# A nanobody at a loop and helix site on a bacterial RES domain protein

A loop tyrosine, flanked by a proline and a leucine, marks the binding site on this bacterial RES domain-containing protein. The three offer a largely nonpolar surface, while nearby helices supply charged side chains.

Target sequence: MKIHTTNYQNTFIEVAEDCPVSVSQIPPAKKIETAAEIQYNLIKNNPYLFTSDEIIFETFALKNNLTDAEKPDERNKFFSKGQPCLRSSALSKRYGFGIHHDQNSKIALVPVESDDYKELCEDASVKKVKAMRSKKII

Starting nanobody (VHH): QVQLVESGGGMVQPGGSLRLSCAASGFAFSTMYMSWVRRAPGKGPEWVSTIYKDGSEKNYADSVKGRFTISRDNAKNTLYLQMNSLKPEDTALYYCAAFSVKDTPPHWGQGTQVTVSS

Predicted complex (target, then binder):
């Protein structure tokens, strides 16, 4: 049985090496809501309430107009394949938000300019990973 | 000992108002973000509102914008939620929560019941 997860524990996703901003930016509102807009609103408003898997699946569910009745089966299908983790999110790649996963894998957004960001980067007890780059290095 | 104690819930008719309070003790209240989260019968947690440590920023769920106001008094270690124009769908157990990047998982109160019915 193949059950995949995007969750981290006690880990801070730092902004991408090539993140274009030094001060966090709210993802722009689009006519059709982007994954970054959905994730921003879900995570920013629910610090340490949800895991990465829950946020990523809810984003998929919203974009596909899933009903509550459909969600259990669709979640099983969704995680039967590997899914990109939040290192791939535009929040950390472009918009200047670190993503902190606590010891229970619950997540919060951390603006790159914040004292909280610096504190997490300096905390030796927290594992650090960088978000994926937006541009390849040749 | 960390404690969060909510109060101010009760029964009210649609269109009515309530003011919730959350009394905090056992931690440095002014260092924590504070949130209201509600749980309707048979449903999972639904975020309502968050206020920054210093009160400088306030955020609301779309379902409550314009009707609810979050506030805090750091001198009194108290968080508030003013709820106006209440609707039956606002019926829930309302929890306060306190968190920071250094203090996870969040601390939760036991909740206060709000019932909106005609």
């Amino acid at each position: 049985m193949k059950i995949h997860t995007t969750n981290y524990q006690n880990t801070f996703i730092e902004v991408a090496e090539d993140c274009p901003v030094s001060v966090s930016q709210i993802p722009p509102a689009k006519k059709i809501e982007t994954a970054a807009e959905i994730q921003y609103n879900l995570i920013k408003n629910n610090p340490y309430l949800f895991t990465s898997d829950e946020i990523i699946f809810e984003t998929f569910a919203l974009k596909n107009n899933l009903t509550d009745a459909e969600k259990p089966d669709e979640r099983n299908k969704f995680f039967s394949k590997g899914q990109p983790c939040l290192r791939s999110s535009a929040l950390s790649k472009r918009y200047g938000f670190g993503i902190h996963h606590d010891q229970n894998s619950k997540i919060a957004l951390v603006p790159v300019e914040s004292d909280d960001y610096k504190e997490l980067c300096e905390d030796a007890s927290v594992k650090k990973v960088k978000a994926m780059r937006s541009k390849k290095i040749i | 000992q960390v404690q969060l104690v909510e109060s101010g819930g009760g029964m009210v008719q649609p269109g009515g108002s309530l003011r919730l309070s959350c009394a905090a003790s056992g931690f440095a209240f002014s260092t924590m973000y504070m949130s209201w989260v509600r749980r309707a019968p048979g449903k999972g947690p639904e975020w309502v509102s968050t206020i920054y440590k210093d009160g400088s920023e306030k955020n609301y769920a779309d379902s409550v914008k314009g009707r609810f106001t979050i506030s805090r008094d750091n001198a009194k270690n108290t968080l508030y939620l003013q709820m106006n124009s209440l609707k039956p769908e606002d019926t829930a157990l309302y929890y306060c929560a306190a968190f920071s990047v250094k203090d996870t998982p969040p601390h939760w109160g036991q909740g206060t019941q709000v019932t909106v019915s005609s």

Every structure and binding effect here is computed rather than measured. Numbering runs sequentially along each chain and follows no antibody scheme.

Initially, the binder's third complementarity-determining region (CDR3) lies against target Tyr48 and the helix bearing Asp116, Glu119 and Leu120, while CDR1 and CDR2 add polar contacts. Each mutant changes the binder and is compared with its parent, the best design so far.

## 1. p.Tyr52Gln + p.Glu57Thr

If the binder acquires p.Tyr52Gln + p.Glu57Thr, the complex is predicted to be far less stable. In the parent's CDR2, Tyr52 grazes target Lys44 and Glu57 forms a salt bridge with it. The mutant cannot be placed reliably. Losing the negative charge is a plausible cause, although the two changes are not separated.

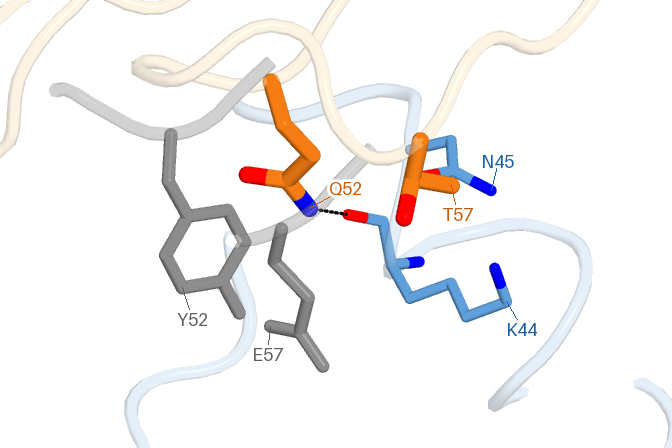
The p.Tyr52Gln + p.Glu57Thr changes beside target Lys44 and Asn45, with old side chains gray, new ones orange and target residues blue. The close-ups each come from a single predicted structure, whose polar contacts are dashed; the text counts only contacts that most of the models share.

## 2. p.Thr104Asn

Between p.Thr104Asn and the parent, predicted binding strongly favors the parent. Thr104 in CDR3 rests against target Tyr48 and Asp102 and hydrogen-bonds to Gln103. Asparagine can also form hydrogen bonds, yet no dependable complex emerges, suggesting that polarity alone is insufficient here.

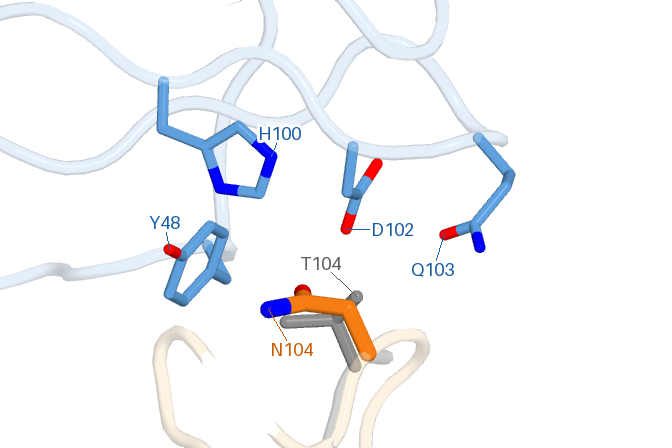
The p.Thr104Asn change with target Tyr48, His100, Asp102 and Gln103.

## 3. p.Phe99Gln + p.Ser100Asp

Against the parent, p.Phe99Gln + p.Ser100Asp is predicted to make a much poorer binder. In CDR3, Phe99 covers target Pro47 and Tyr48, while Ser100 only brushes that tyrosine. The mutant's placement is uncertain. Removing the aromatic ring and adding charge near a nonpolar surface could each contribute.

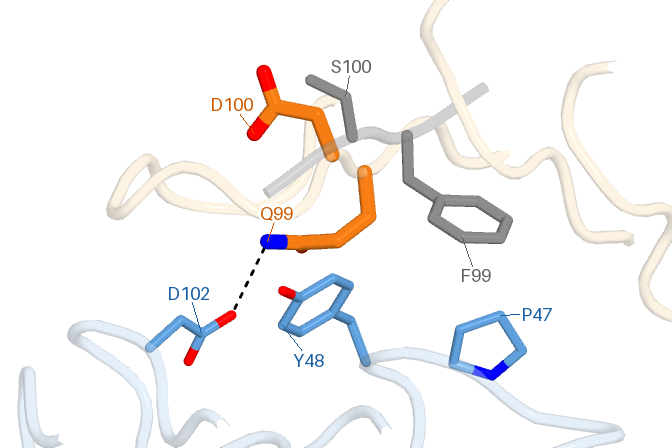
The p.Phe99Gln + p.Ser100Asp changes with target Pro47, Tyr48 and Asp102.

## 4. p.Thr104Ser

Carrying p.Thr104Ser, the binder is expected to attach far less firmly, with no well-defined binding mode. Serine keeps the hydroxyl but lacks threonine's methyl group. That group probably helps fill the space by target Tyr48 and Asp102, or orients the hydroxyl for hydrogen bonding.

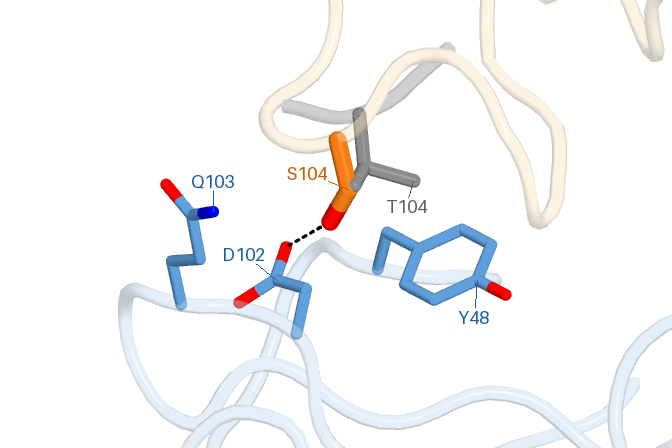
The p.Thr104Ser change with target Tyr48, Asp102 and Gln103.

## 5. p.Glu57Trp

Should the binder acquire p.Glu57Trp, the modelled complex becomes much less stable. A bulky, neutral indole cannot replace the salt bridge to target Lys44, and the binder's position becomes uncertain. Both mutants lacking Glu57 fare badly, consistent with a need for an acid near this lysine.

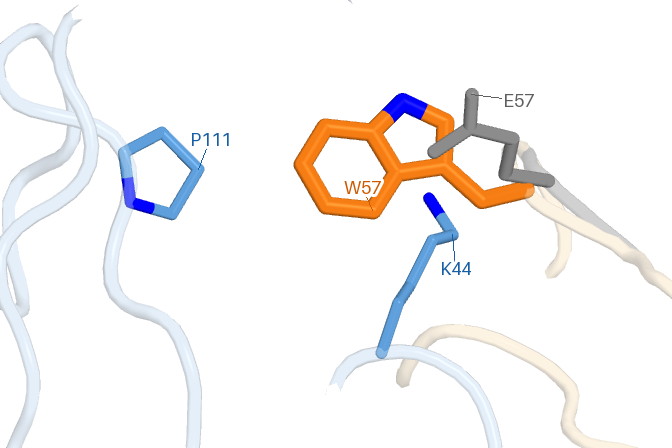
The p.Glu57Trp mutant laid onto the parent's pose, with target Lys44 and Pro111.

## 6. p.Val101Ile

Comparing p.Val101Ile with the parent, the predicted advantage in binding goes to the mutant. Val101 in CDR3 contacts target Asp116 and Leu120; isoleucine keeps both and also reaches Glu119. Its extra carbon appears to cover the helix more fully while preserving the branch at the β-carbon. The change is carried forward.

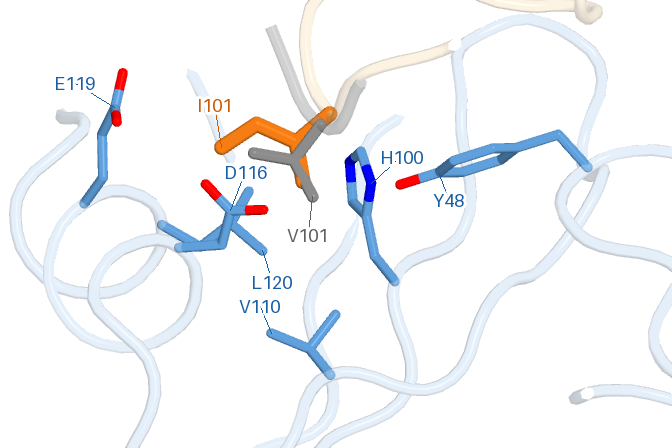
The p.Val101Ile change with target residues including Asp116, Glu119 and Leu120.

## 7. p.Lys53Tyr + p.Phe99Tyr

Relative to the parent, p.Lys53Tyr + p.Phe99Tyr is predicted to yield a far poorer binder. Lys53 in CDR2 pairs with target Asp116, and binder Phe99 lies on target Pro47 and Tyr48. The mutant has no convincing placement. The lost salt bridge, the new hydroxyl at position 99, or both may be responsible.

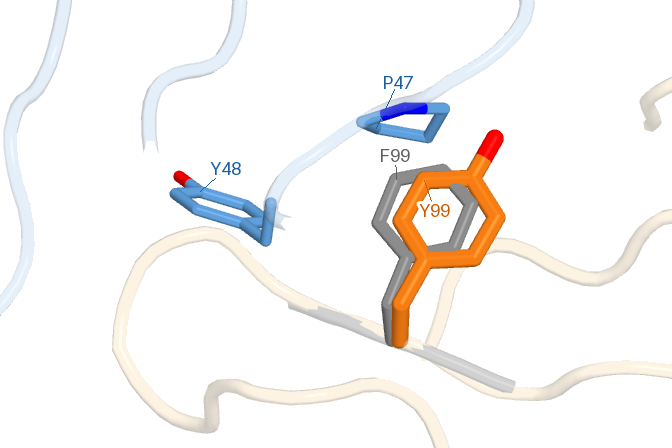
The p.Phe99Tyr change laid onto the parent's pose, with target Pro47 and Tyr48.

## 8. p.Ser100Asp + p.Ile101Gln

With p.Ser100Asp + p.Ile101Gln, the binder is expected to hold much less firmly, and its orientation is unresolved. Glutamine puts a polar amide where Ile101 meets target Asp116, Glu119 and Leu120. Aspartate adds charge where Ser100 skims target Tyr48. Both mutants containing p.Ser100Asp fare badly, but neither isolates it.

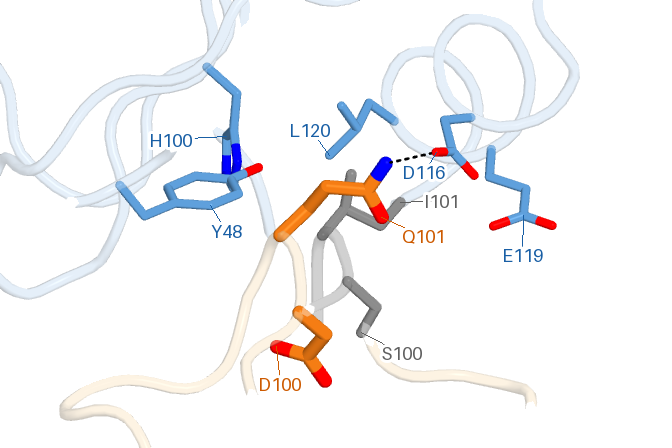
The p.Ser100Asp + p.Ile101Gln changes with target Tyr48, His100, Asp116, Glu119 and Leu120.

## 9. p.Pro105Glu + p.Pro106Asn

Assuming the binder acquires p.Pro105Glu + p.Pro106Asn, the computed complex is far less stable. In the parent's CDR3, Pro105 makes no lasting target contact, whereas Pro106 sits against target Tyr48 and Leu49. No reliable arrangement is found for the mutant. Because proline restricts the backbone, replacing both may loosen the loop as well as disturb packing.

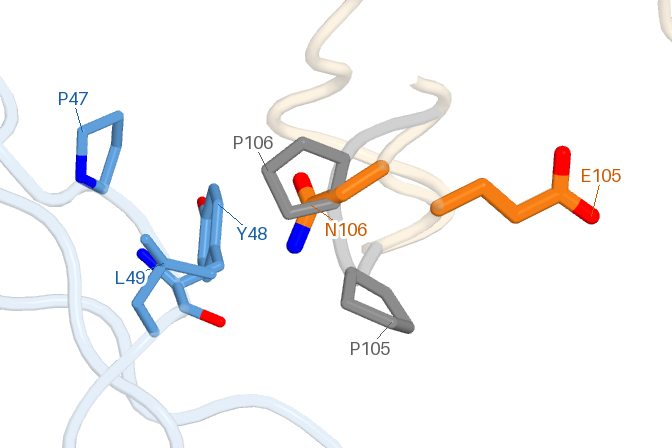
The p.Pro105Glu + p.Pro106Asn mutant laid onto the parent's pose, with target Pro47, Tyr48 and Leu49.

## 10. p.Phe99Glu

Set against p.Phe99Glu, the parent has a large advantage in predicted binding. A carboxylate replaces the ring that covers target Pro47 and Tyr48, and the complex loses definition. Glutamate is costly to strip of water and offers no flat face, so it probably suits this patch poorly.

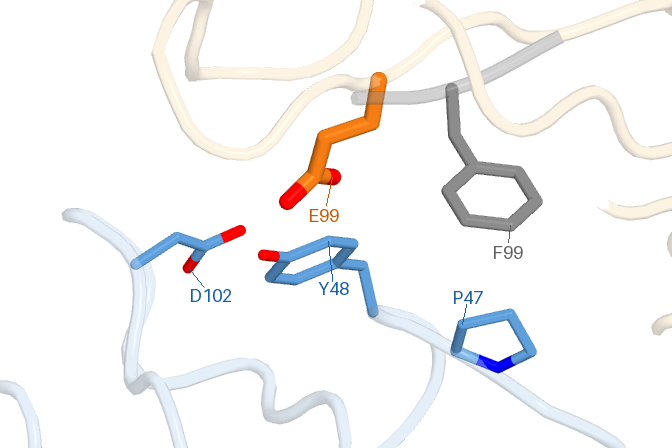
The p.Phe99Glu change with target Pro47, Tyr48 and Asp102.

## 11. p.Asn59Asp

Against the parent, p.Asn59Asp is predicted to make a better binder. Asn59 in CDR2 has no persistent target contact, while aspartate just reaches target Lys44. So light a touch explains little, but opposite charges attract at a distance, which may account for the gain. The change is retained.

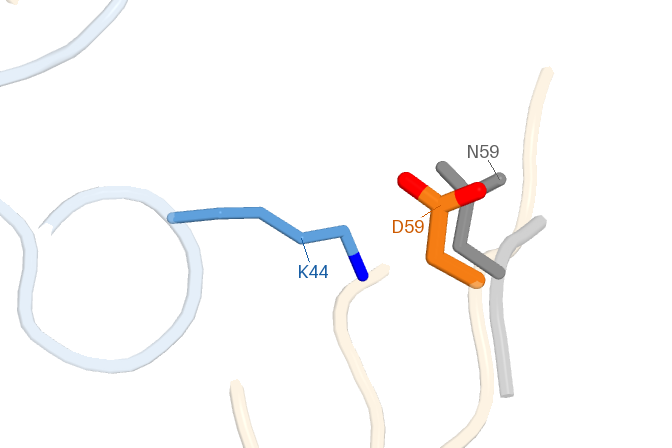
The p.Asn59Asp change with target Lys44.

## 12. p.Ser100Thr + p.Pro106Gln

Bearing p.Ser100Thr + p.Pro106Gln, the binder is expected to attach far less firmly and cannot be positioned with confidence. Threonine adds bulk where Ser100 grazes target Tyr48, and glutamine removes the proline ring from target Tyr48 and Leu49. This second loss involving binder Pro106 suggests that it matters, although it is never changed alone.

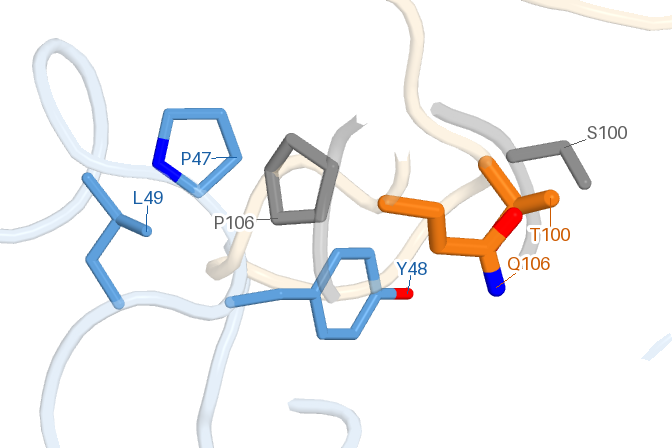
The p.Ser100Thr + p.Pro106Gln mutant laid onto the parent's pose, with target Pro47, Tyr48 and Leu49.

## 13. p.Tyr52Asn + p.Phe99Trp

If the binder acquires p.Tyr52Asn + p.Phe99Trp, the complex is predicted to be more stable. Binder position 52 has no sustained target contact in this parent or the mutant. Tryptophan lies on target Pro47 and Tyr48 as phenylalanine does, and its broader ring may cover them better, though an indirect contribution from Asn52 remains possible. Both changes are carried forward.

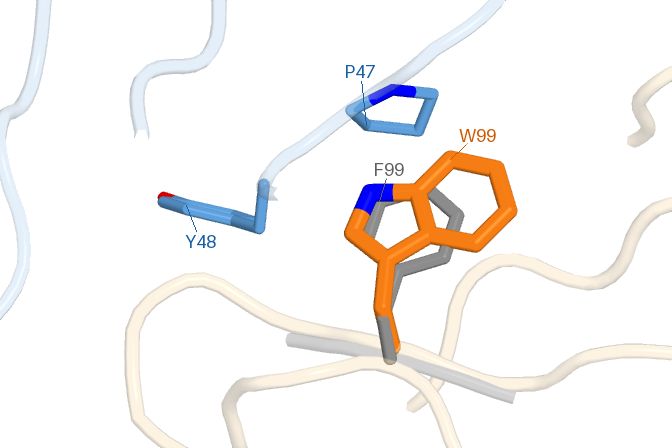
The p.Phe99Trp change with target Pro47 and Tyr48.

## 14. p.Lys53Asn

Between p.Lys53Asn and the parent, predicted binding favors the parent. Lysine forms a salt bridge with target Asp116, whereas the shorter, neutral asparagine finds no regular partner. The bridge appears useful, although this loss is milder than the others in the preceding mutants.

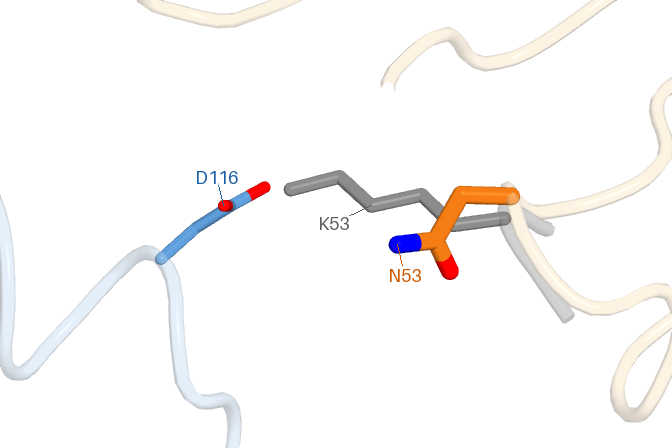
The p.Lys53Asn change with target Asp116.

## 15. p.Ile101Leu

Compared with the parent, p.Ile101Leu is predicted to leave a much poorer binder. Isoleucine fits against target Asp116, Glu119 and Leu120, yet its isomer gives no trustworthy complex. Leucine branches one carbon farther from the backbone than isoleucine or valine, so shape seems to matter beyond hydrophobicity.

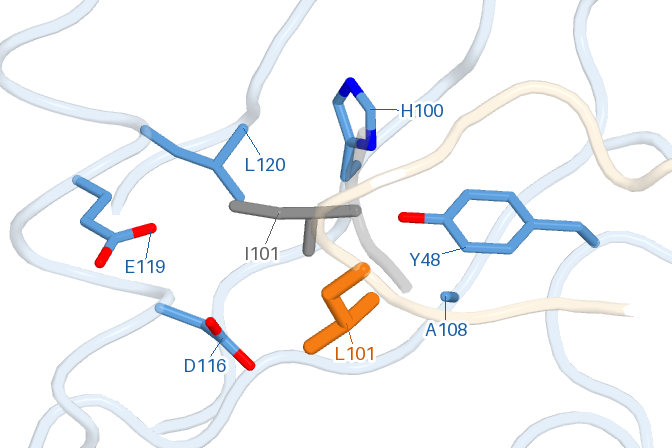
The p.Ile101Leu change with target residues including Asp116, Glu119 and Leu120.

## 16. p.Ile101Leu + p.Lys102Asn

Carrying p.Ile101Leu + p.Lys102Asn, the binder is expected to attach much less firmly, again without a clear placement. Asparagine removes the charge with which Lys102 in CDR3 pairs with target Glu119. Since leucine alone causes a large loss, the cost of breaking this salt bridge remains unknown.

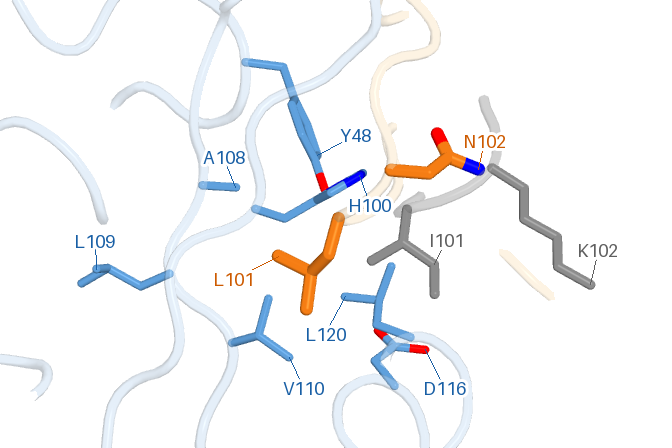
The p.Ile101Leu + p.Lys102Asn mutant laid onto the parent's pose, with target residues including Tyr48, Asp116 and Leu120.

## 17. p.Tyr33Asn

Should the binder acquire p.Tyr33Asn, the modelled complex becomes far less stable. Tyr33 in CDR1 hydrogen-bonds to target Asp116, while asparagine maintains no target contact. It is probably too short to span the gap, and the missing ring may also have supported the binder's neighboring loops.

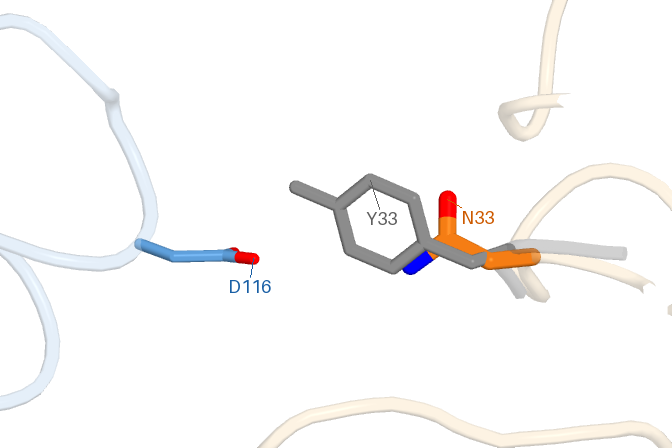
The p.Tyr33Asn change with target Asp116.

## What the target wants from a binder

The best design is mutant 13, which carries p.Tyr52Asn + p.Asn59Asp + p.Phe99Trp + p.Val101Ile relative to the start. It is predicted to bind far better than the starting nanobody, with a confidently modelled interface.

Final sequence: QVQLVESGGGMVQPGGSLRLSCAASGFAFSTMYMSWVRRAPGKGPEWVSTINKDGSEKDYADSVKGRFTISRDNAKNTLYLQMNSLKPEDTALYYCAAWSIKDTPPHWGQGTQVTVSS

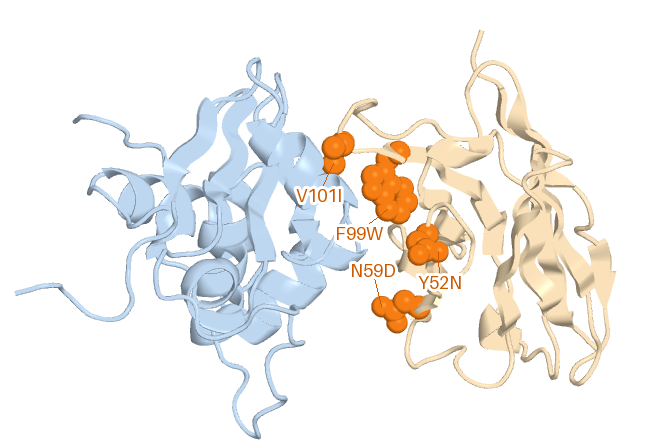
The whole final complex, with the target pale blue, the binder pale orange and side chains that differ from the start as orange spheres.

At the target's Pro47, Tyr48 and Leu49 loop, the predictions favor close, largely nonpolar packing. Binder position 99 suits a broad aromatic ring, with tryptophan in the best design. Position 104 prefers threonine, which in the final complex touches target Tyr48 and hydrogen-bonds to target Asp102. Binder Pro106 covers target Tyr48 and Leu49. Framework Trp47 and Trp108, neither varied, rest on target Asn45 and Leu49 respectively.

Along the acidic helix, the predictions favor a β-branched hydrophobic residue at binder position 101, isoleucine above valine. Around it, binder Tyr33 and Lys53 engage target Asp116, and binder Lys102 pairs with target Glu119. Target Lys44 appears to want an acidic partner in CDR2: Glu57 supplies the salt bridge at the start, and Asp59 does so in the final design.

The predictions argue against glutamate at binder position 99, leucine at 101, tryptophan at 57, serine at 104, and asparagine at 33, 53 or 104. Paired changes also suggest caution in altering binder Ser100 or the CDR3 prolines. Even conservative substitutions can be costly here, so side chains are best chosen for shape and reach as well as chemical class.